# A nanobody on the strands of LSm8

Picture a patch of beta strands and short loops, with hydrophobic side chains at its center and charged ones around the rim. This surface belongs to the U6 snRNA-associated Sm-like protein LSm8, and our nanobody covers it mainly with its CDR2 and CDR3 loops.

The target sequence: MFSLIQLSGTVAVITSDGRMIVGTLKGFDQTINLILDESHERVFSSSQGVEQVVLGLYIVRGDNVAVIGEIDEETDSALDLGNIRAEPLNSVAH

The starting nanobody: QVQLQESGGGLVQAGGSLRLSCAASGRISDNFVMGWFRQAPGKEREFVAAVLRSLDSSYYADSVKGRFTISRDNAKNTVFLQMNSLKPEDTAVYYCAGGEFVDRLKDSDEYDYWGKGTQVTVSS

Predicted starting complex, target first:
Amino acid sequence: MFSLIQLSGTVAVITSDGRMIVGTLKGFDQTINLILDESHERVFSSSQGVEQVVLGLYIVRGDNVAVIGEIDEETDSALDLGNIRAEPLNSVAH
Amino acid sequence: QVQLQESGGGLVQAGGSLRLSCAASGRISDNFVMGWFRQAPGKEREFVAAVLRSLDSSYYADSVKGRFTISRDNAKNTVFLQMNSLKPEDTAVYYCAGGEFVDRLKDSDEYDYWGKGTQVTVSS
């Protein structure tokens, strides 16, 4: 069972519909509803660099959370998102 | 349908306090977000504060942080905005807003239900 108590700083959330949302975890509840501050979505494509769409103070609903992870800020800040090409994430299905 | 009704607006001197209430009528879920926006004459409507029923936390615009407190009474589907240390710049019509599918808390376009507004006037 994954514990949110040990997460700090900047997190990345993969939603069930395949979005990647990055932000500061400000709060959560027992059903894994998340509040992210200073958040953005990272939009991947095979033909263009990663687009960052500003979301600000954002709720990710627990039934739409697929993966949560901490971001290593040193590694992440070194990424050149404008040169990354990747296929968009697919929706998570069972 | 959800209807929102604000109360508690009025005239107050700078440095004073005022408490706004907003009651929601109709059926709302635990995911319902309620909050406050305000609009001064000639300005765009701006976010003030919000609370999610299922989360035990409150969120504020920087301009009011430390002075305003949002709270809720889930038994009555009511939110309150306690406004302390009021400034003339806080003068505005205050709107209660609500929605089931609010993801961007500070984005007024995300909220489906709006009260008629209550005037708050802060005199110097």
């Amino acid at each position: 069972m994954f514990s949110l108590i040990q997460l700090s700083g900047t997190v990345a959330v993969i939603t069930s519909d395949g979005r990647m949302i990055v932000g500061t975890l400000k709060g959560f509840d027992q059903t894994i509803n998340l509040i992210l501050d200073e958040s953005h979505e990272r939009v991947f494509s095979s033909s263009q660099g990663v687009e960052q769409v500003v979301l600000g103070l954002y709720i990710v609903r627990g039934d739409n959370v697929a993966v949560i992870g901490e971001i290593d800020e040193e590694t992440d800040s070194a990424l050149d998102l404008g040169n990354i090409r990747a296929e968009p994430l697919n929706s998570v299905a069972h | 349908q959800v209807q929102l009704q604000e109360s508690g607006g009025g005239l107050v001197q700078a440095g004073g306090s005022l408490r706004l209430s907003c009651a929601a009528s109709g059926r709302i879920s635990d995911n319902f977000v309620m909050g406050w926006f305000r609009q001064a004459p000639g300005k765009e409507r701006e976010f003030v504060a919000a609370v999610l029923r299922s989360l035990d936390s409150s969120y504020y615009a920087d301009s009011v942080k430390g002075r305003f407190t949002i709270s809720r009474d889930n038994a009555k589907n009511t939110v309150f905005l306690q406004m302390n240390s009021l400034k003339p710049e806080d003068t505005a019509v205050y709107y209660c807003a609500g929605g089931e599918f609010v993801d961007r808390l500070k984005d007024s376009d995300e909220y489906d239900y709006w009260g008629k507004g209550t005037q708050v006037t802060v005199s110097s």

Every structure and binding outcome here is a computer prediction, with no laboratory measurement behind it. Numbering runs sequentially along each chain and follows no antibody scheme. Mutations are always in the binder, and each variant is built on and compared with the reference, our best design so far.

## Around the rim

We begin with N31D/D103W. Asn31, in CDR1, grazes the target's Arg61. Asp103, in CDR3, rests against the target's Tyr58 and makes a backbone-to-backbone hydrogen bond with its Ile59. The prediction marks this pair as affinity-reducing.

Yet Asp31 forms a salt bridge with Arg61, Trp103 adds Arg61 to the old contacts, and the binder's Ser54 gains a hydrogen bond to the target's Asp29. These contacts don't explain the loss, and we can't assign it to either mutation.

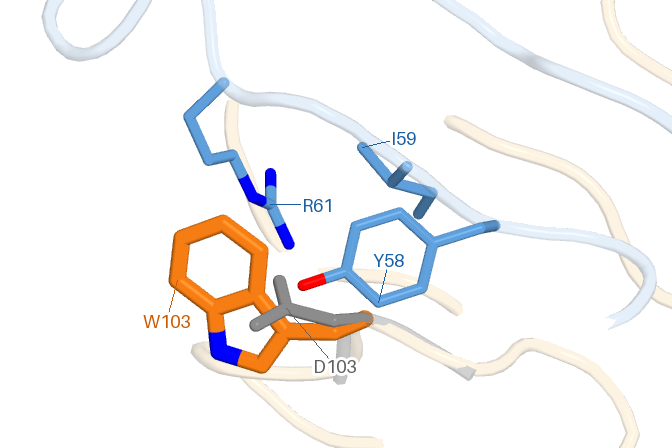
D103W beside the target's Tyr58, Ile59 and Arg61, with the old side chain gray, the new one orange and target residues blue. The close-ups each come from a single predicted structure, whose polar contacts are dashed; only those that persist from model to model count as bonds in the text.

Next is S57Q, at a CDR2 serine with no consistent target contact. Here's the takeaway: predicted binding holds about steady, and we keep the reference. The longer glutamine only brushes the target's Lys26 and Gly27, probably too lightly to matter. The Ser54 hydrogen bond appears again.

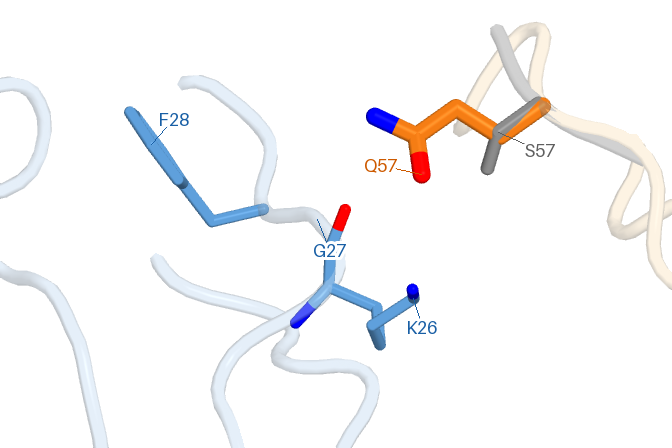
S57Q with the target's Lys26, Gly27 and Phe28.

## Along the strands

In R104K/K106S, we change the arginine lying against the target's Tyr58 and the lysine lying against its Leu57. The pair is predicted to be unfavorable. Lys104 touches Tyr58 and the target's Leu55, and the Ser54 bond shows up, but Ser106 scarcely reaches Leu57. Losing the lysine's long hydrocarbon stem may be the cost, though neither mutation is tested alone.

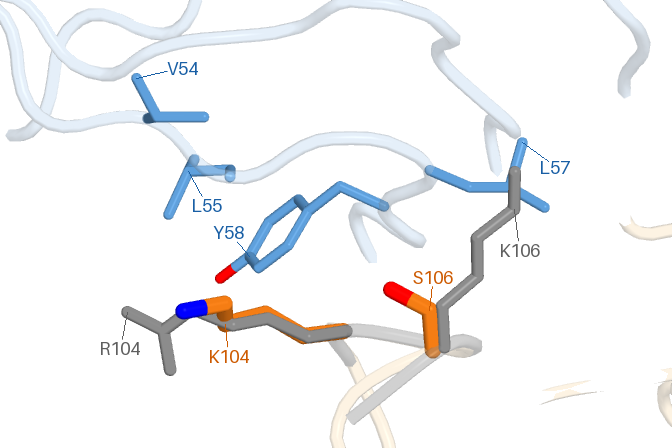
R104K/K106S with the target's Val54, Leu55, Leu57 and Tyr58.

Now take L105F. Leu105 shares a backbone hydrogen bond with the target's Leu57, and its side chain nestles against both Leu57 and Ile59. Predicted affinity falls far below the reference. The complex can't be modelled reliably, so we have no new contacts to read. Phenylalanine is hydrophobic too, which suggests that size and shape matter here.

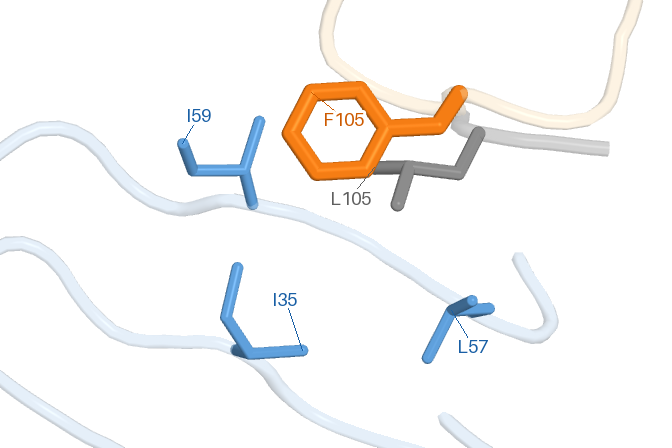
L105F with the target's Ile35, Leu57 and Ile59.

Y59W/E100D changes a CDR2 tyrosine covering the target's Ile35 and Leu57, and a CDR3 glutamate just touching its Arg61. We annotate this one as roughly neutral for predicted affinity, and the reference stays. Trp59 covers the same residues, and Asp100 remains marginal. Each replacement preserves the old chemistry, which plausibly explains the tie.

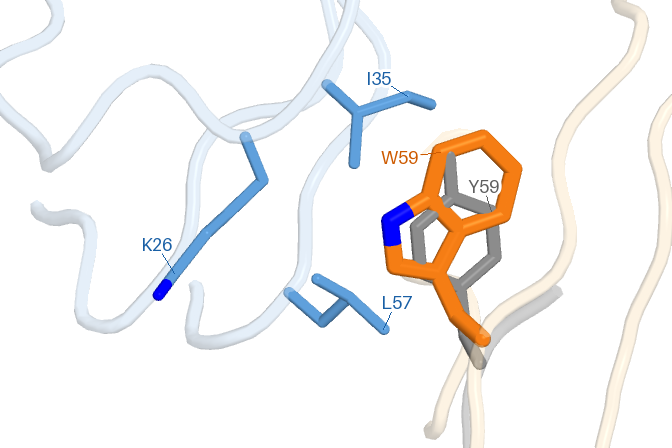
Y59W with the target's Lys26, Ile35 and Leu57.

In L55N/L105G, we return to Leu105, on the target's Leu57 and Ile59, and also change the binder's Leu55, which sits against the target's Phe28, Asp29 and Ile35. The takeaway is that predicted binding deteriorates sharply. No dependable binding geometry emerges. Two hydrophobic side chains go at once, and we can't divide the cost between them.

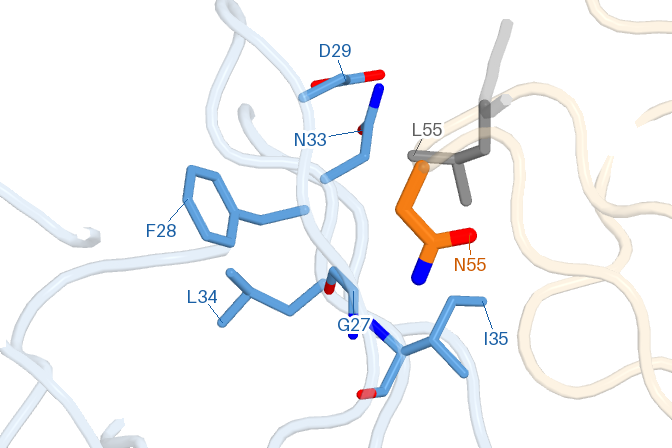
L55N laid onto the reference pose, with the target's Gly27, Phe28, Asp29, Asn33, Leu34 and Ile35.

What about F101D/R104E? Phe101 skims the target's Arg61, and Arg104 leans on its Tyr58. Against LSm8, the computed effect is unfavorable. Asp101 makes no lasting contact, while Glu104 touches the target's Leu55 and Tyr58. The added negative charge could be responsible, or the loss of either original side chain.

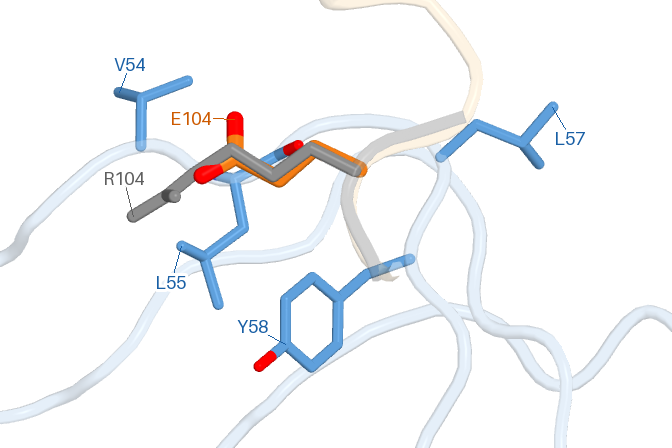
R104E with the target's Val54, Leu55, Leu57 and Tyr58.

L105E again replaces the leucine that meets the target's Leu57 and Ile59. We see a steep decline from the reference in predicted affinity, and the nanobody's placement becomes uncertain. A carboxylate among those hydrophobic side chains would probably give up its water with little in return. Together with phenylalanine, this suggests that the site needs both nonpolar character and a close fit.

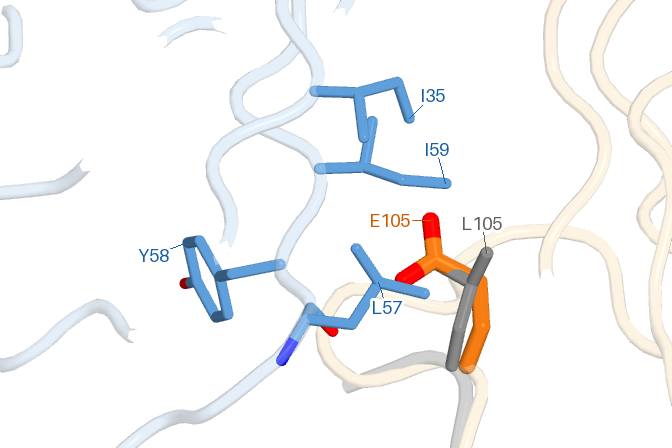
L105E laid onto the reference pose, with the target's Ile35, Leu57, Tyr58 and Ile59.

## Beside Tyr58 and Arg61

V102D changes a valine whose link to the target's Arg61 is a backbone hydrogen bond. The prediction labels it strongly affinity-reducing. We get no trustworthy model of the complex, despite putting an acid near an arginine. Perhaps valine helps hold CDR3 in shape, or its surroundings can't accommodate a charge.

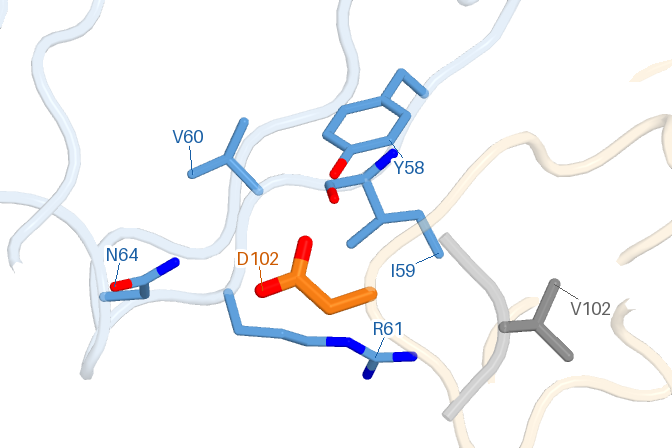
V102D laid onto the reference pose, with the target's Tyr58, Ile59, Val60, Arg61 and Asn64.

One position along, D103V replaces the aspartate that touches the target's Tyr58 and bonds to its Ile59 backbone. The message here is that predicted binding weakens. Valine keeps both interactions, and the Ser54 bond appears, so the contacts offer no explanation. Simply making this position hydrophobic doesn't seem to be enough.

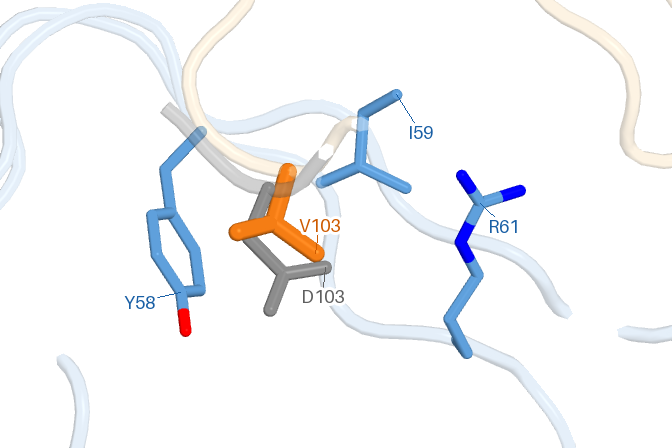
D103V with the target's Tyr58, Ile59 and Arg61.

D103Y replaces that same aspartate, with its Tyr58 contact and Ile59 backbone bond. The predicted effect is favorable, and this becomes our reference. Tyr103 keeps both interactions and reaches the target's Arg61, which the binder's Asn31 now also presses against.

A flat, partly polar ring may suit the neighboring tyrosine and arginine, although tryptophan, paired with N31D, brings no benefit. The Ser54 bond is present too, but it also accompanies weaker variants, so it is unlikely to be the reason.

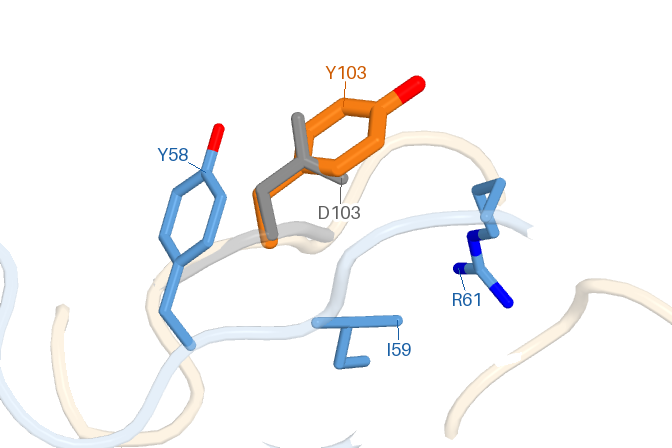
D103Y with the target's Tyr58, Ile59 and Arg61.

## At Asp29 and Asp37

With Tyr103 in place, consider S54T/K106R. Ser54 hydrogen-bonds to the target's Asp29, and Lys106 lies along its Leu57. Predicted affinity improves over the reference, so we carry both mutations forward.

Thr54 keeps the hydrogen bond and, with its extra methyl group, fits more closely against Asp29. Arg106 stays on Leu57 and forms a salt bridge with the target's Asp37, probably helped by its longer reach. Either mutation, or both, could supply the gain.

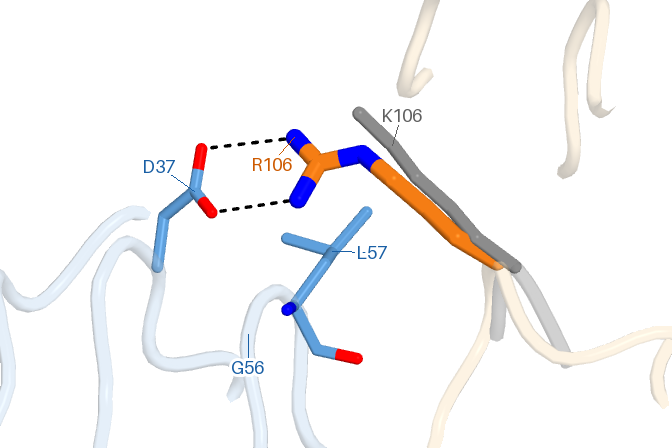
K106R with the target's Asp37, Gly56 and Leu57.

R104T/R106H replaces both arginines, one on the target's Tyr58 and the other on its Leu57 and Asp37. Our annotation is a large predicted loss of affinity.

Thr104 only skirts the target's Leu55, Leu57 and Tyr58. His106 settles against its Gly56, without the salt bridge or the Leu57 contact. Elsewhere, the binder's Leu52 loses touch with the target's Ile35, while Tyr103's intermittent contact with Arg61 returns. Shorter side chains likely leave this stretch poorly covered, though we can't separate their effects.

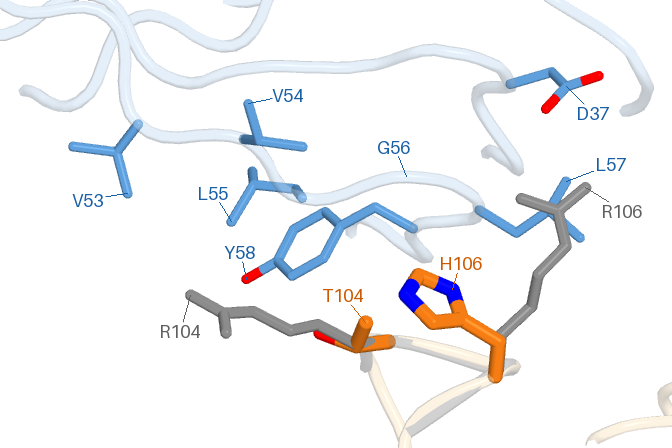
R104T/R106H with the target's Asp37 and its stretch from Val53 to Tyr58.

## Over Tyr58, Leu57 and Ile35

Y103H exchanges the ring that rests on the target's Tyr58, at the position bonded to its Ile59 backbone. The upshot is that predicted binding hardly moves, so Tyr103 stays. Histidine preserves both interactions and adds another hydrogen bond to the Ile59 backbone. That fits the idea that a modestly sized polar ring suits this spot.

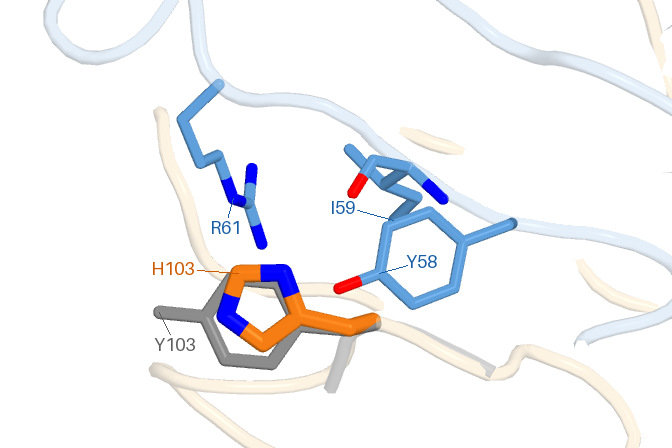
Y103H with the target's Tyr58, Ile59 and Arg61.

Y59S changes the binder's tyrosine spanning the target's Ile35 and Leu57. This mutation is computed to be unfavorable. Serine still touches Leu57 but loses Ile35, and although Tyr103 contacts Arg61, that doesn't make up the difference. Since the tryptophan-containing variant ties, a broad aromatic side chain is probably what this position needs.

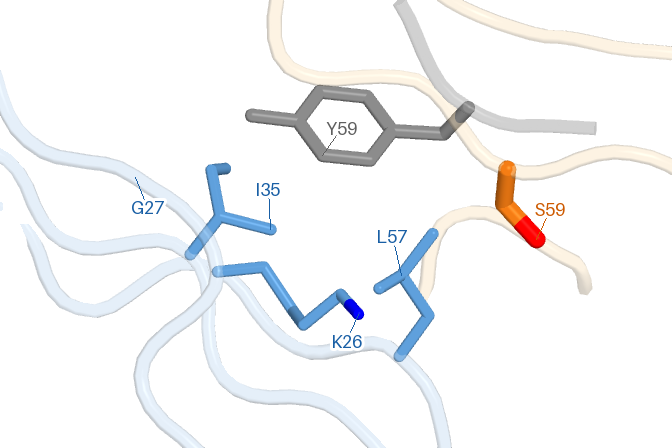
Y59S with the target's Lys26, Gly27, Ile35 and Leu57.

L55I swaps the binder's leucine on the target's Phe28, Asp29 and Ile35 for its isomer. Predicted affinity rises above the reference, and we adopt the mutation. Ile55 keeps those partners and adds the target's Gly27 and Asn33, while the binder's Tyr59 now meets the target's Lys26. Branching closer to the backbone seems to let the same hydrophobic bulk fit this surface better.

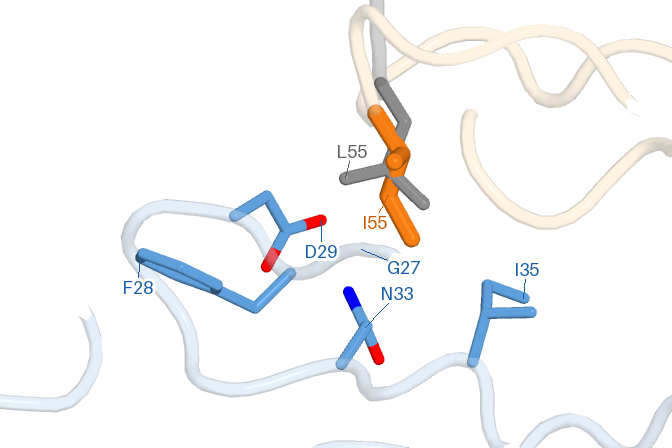
L55I with the target's Gly27, Phe28, Asp29, Asn33 and Ile35.

## What this surface asks of a binder

The best design carries S54T/L55I/D103Y/K106R. It is predicted to bind far better than the starting nanobody, and its interface is modelled with confidence.

Its sequence: QVQLQESGGGLVQAGGSLRLSCAASGRISDNFVMGWFRQAPGKEREFVAAVLRTIDSSYYADSVKGRFTISRDNAKNTVFLQMNSLKPEDTAVYYCAGGEFVYRLRDSDEYDYWGKGTQVTVSS

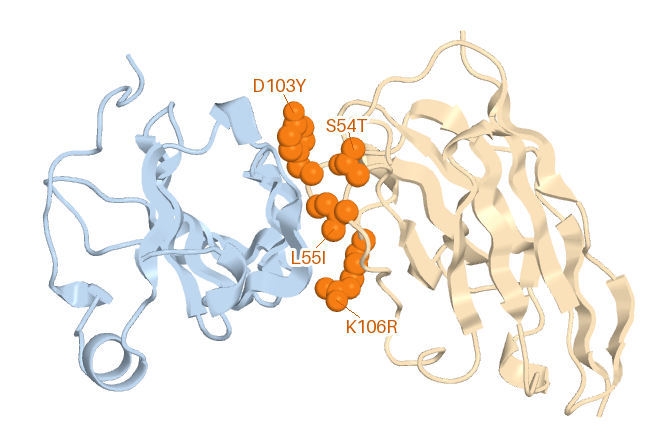
The whole final complex, with the target pale blue, the binder pale orange and side chains that differ from the start shown as orange spheres.

The predictions favor a CDR3 that hydrogen-bonds through its backbone, with Val102, Tyr103 and Leu105 meeting the target's Arg61, Ile59 and Leu57, respectively. They favor keeping valine at 102 and leucine at 105, with tyrosine or histidine at 103 against the target's Tyr58. Arginine at 106 offers a salt bridge to the target's Asp37. Arginine also looks the safest choice at 104, though the evidence at both positions comes from paired mutations.

In CDR2, the predictions favor hydrophobic cover for the target's Ile35, provided by Leu52, Ile55 and an aromatic ring at 59. A small hydroxyl-bearing residue at 54 complements the target's Asp29.

They argue against acids at 102 or 105, phenylalanine at 105, valine at 103, serine at 59, and shortening 104 and 106 together. An extra salt bridge or hydrogen bond doesn't by itself ensure better predicted binding. What this surface appears to want is well-fitted hydrophobic side chains at its center, with polar partners around the rim.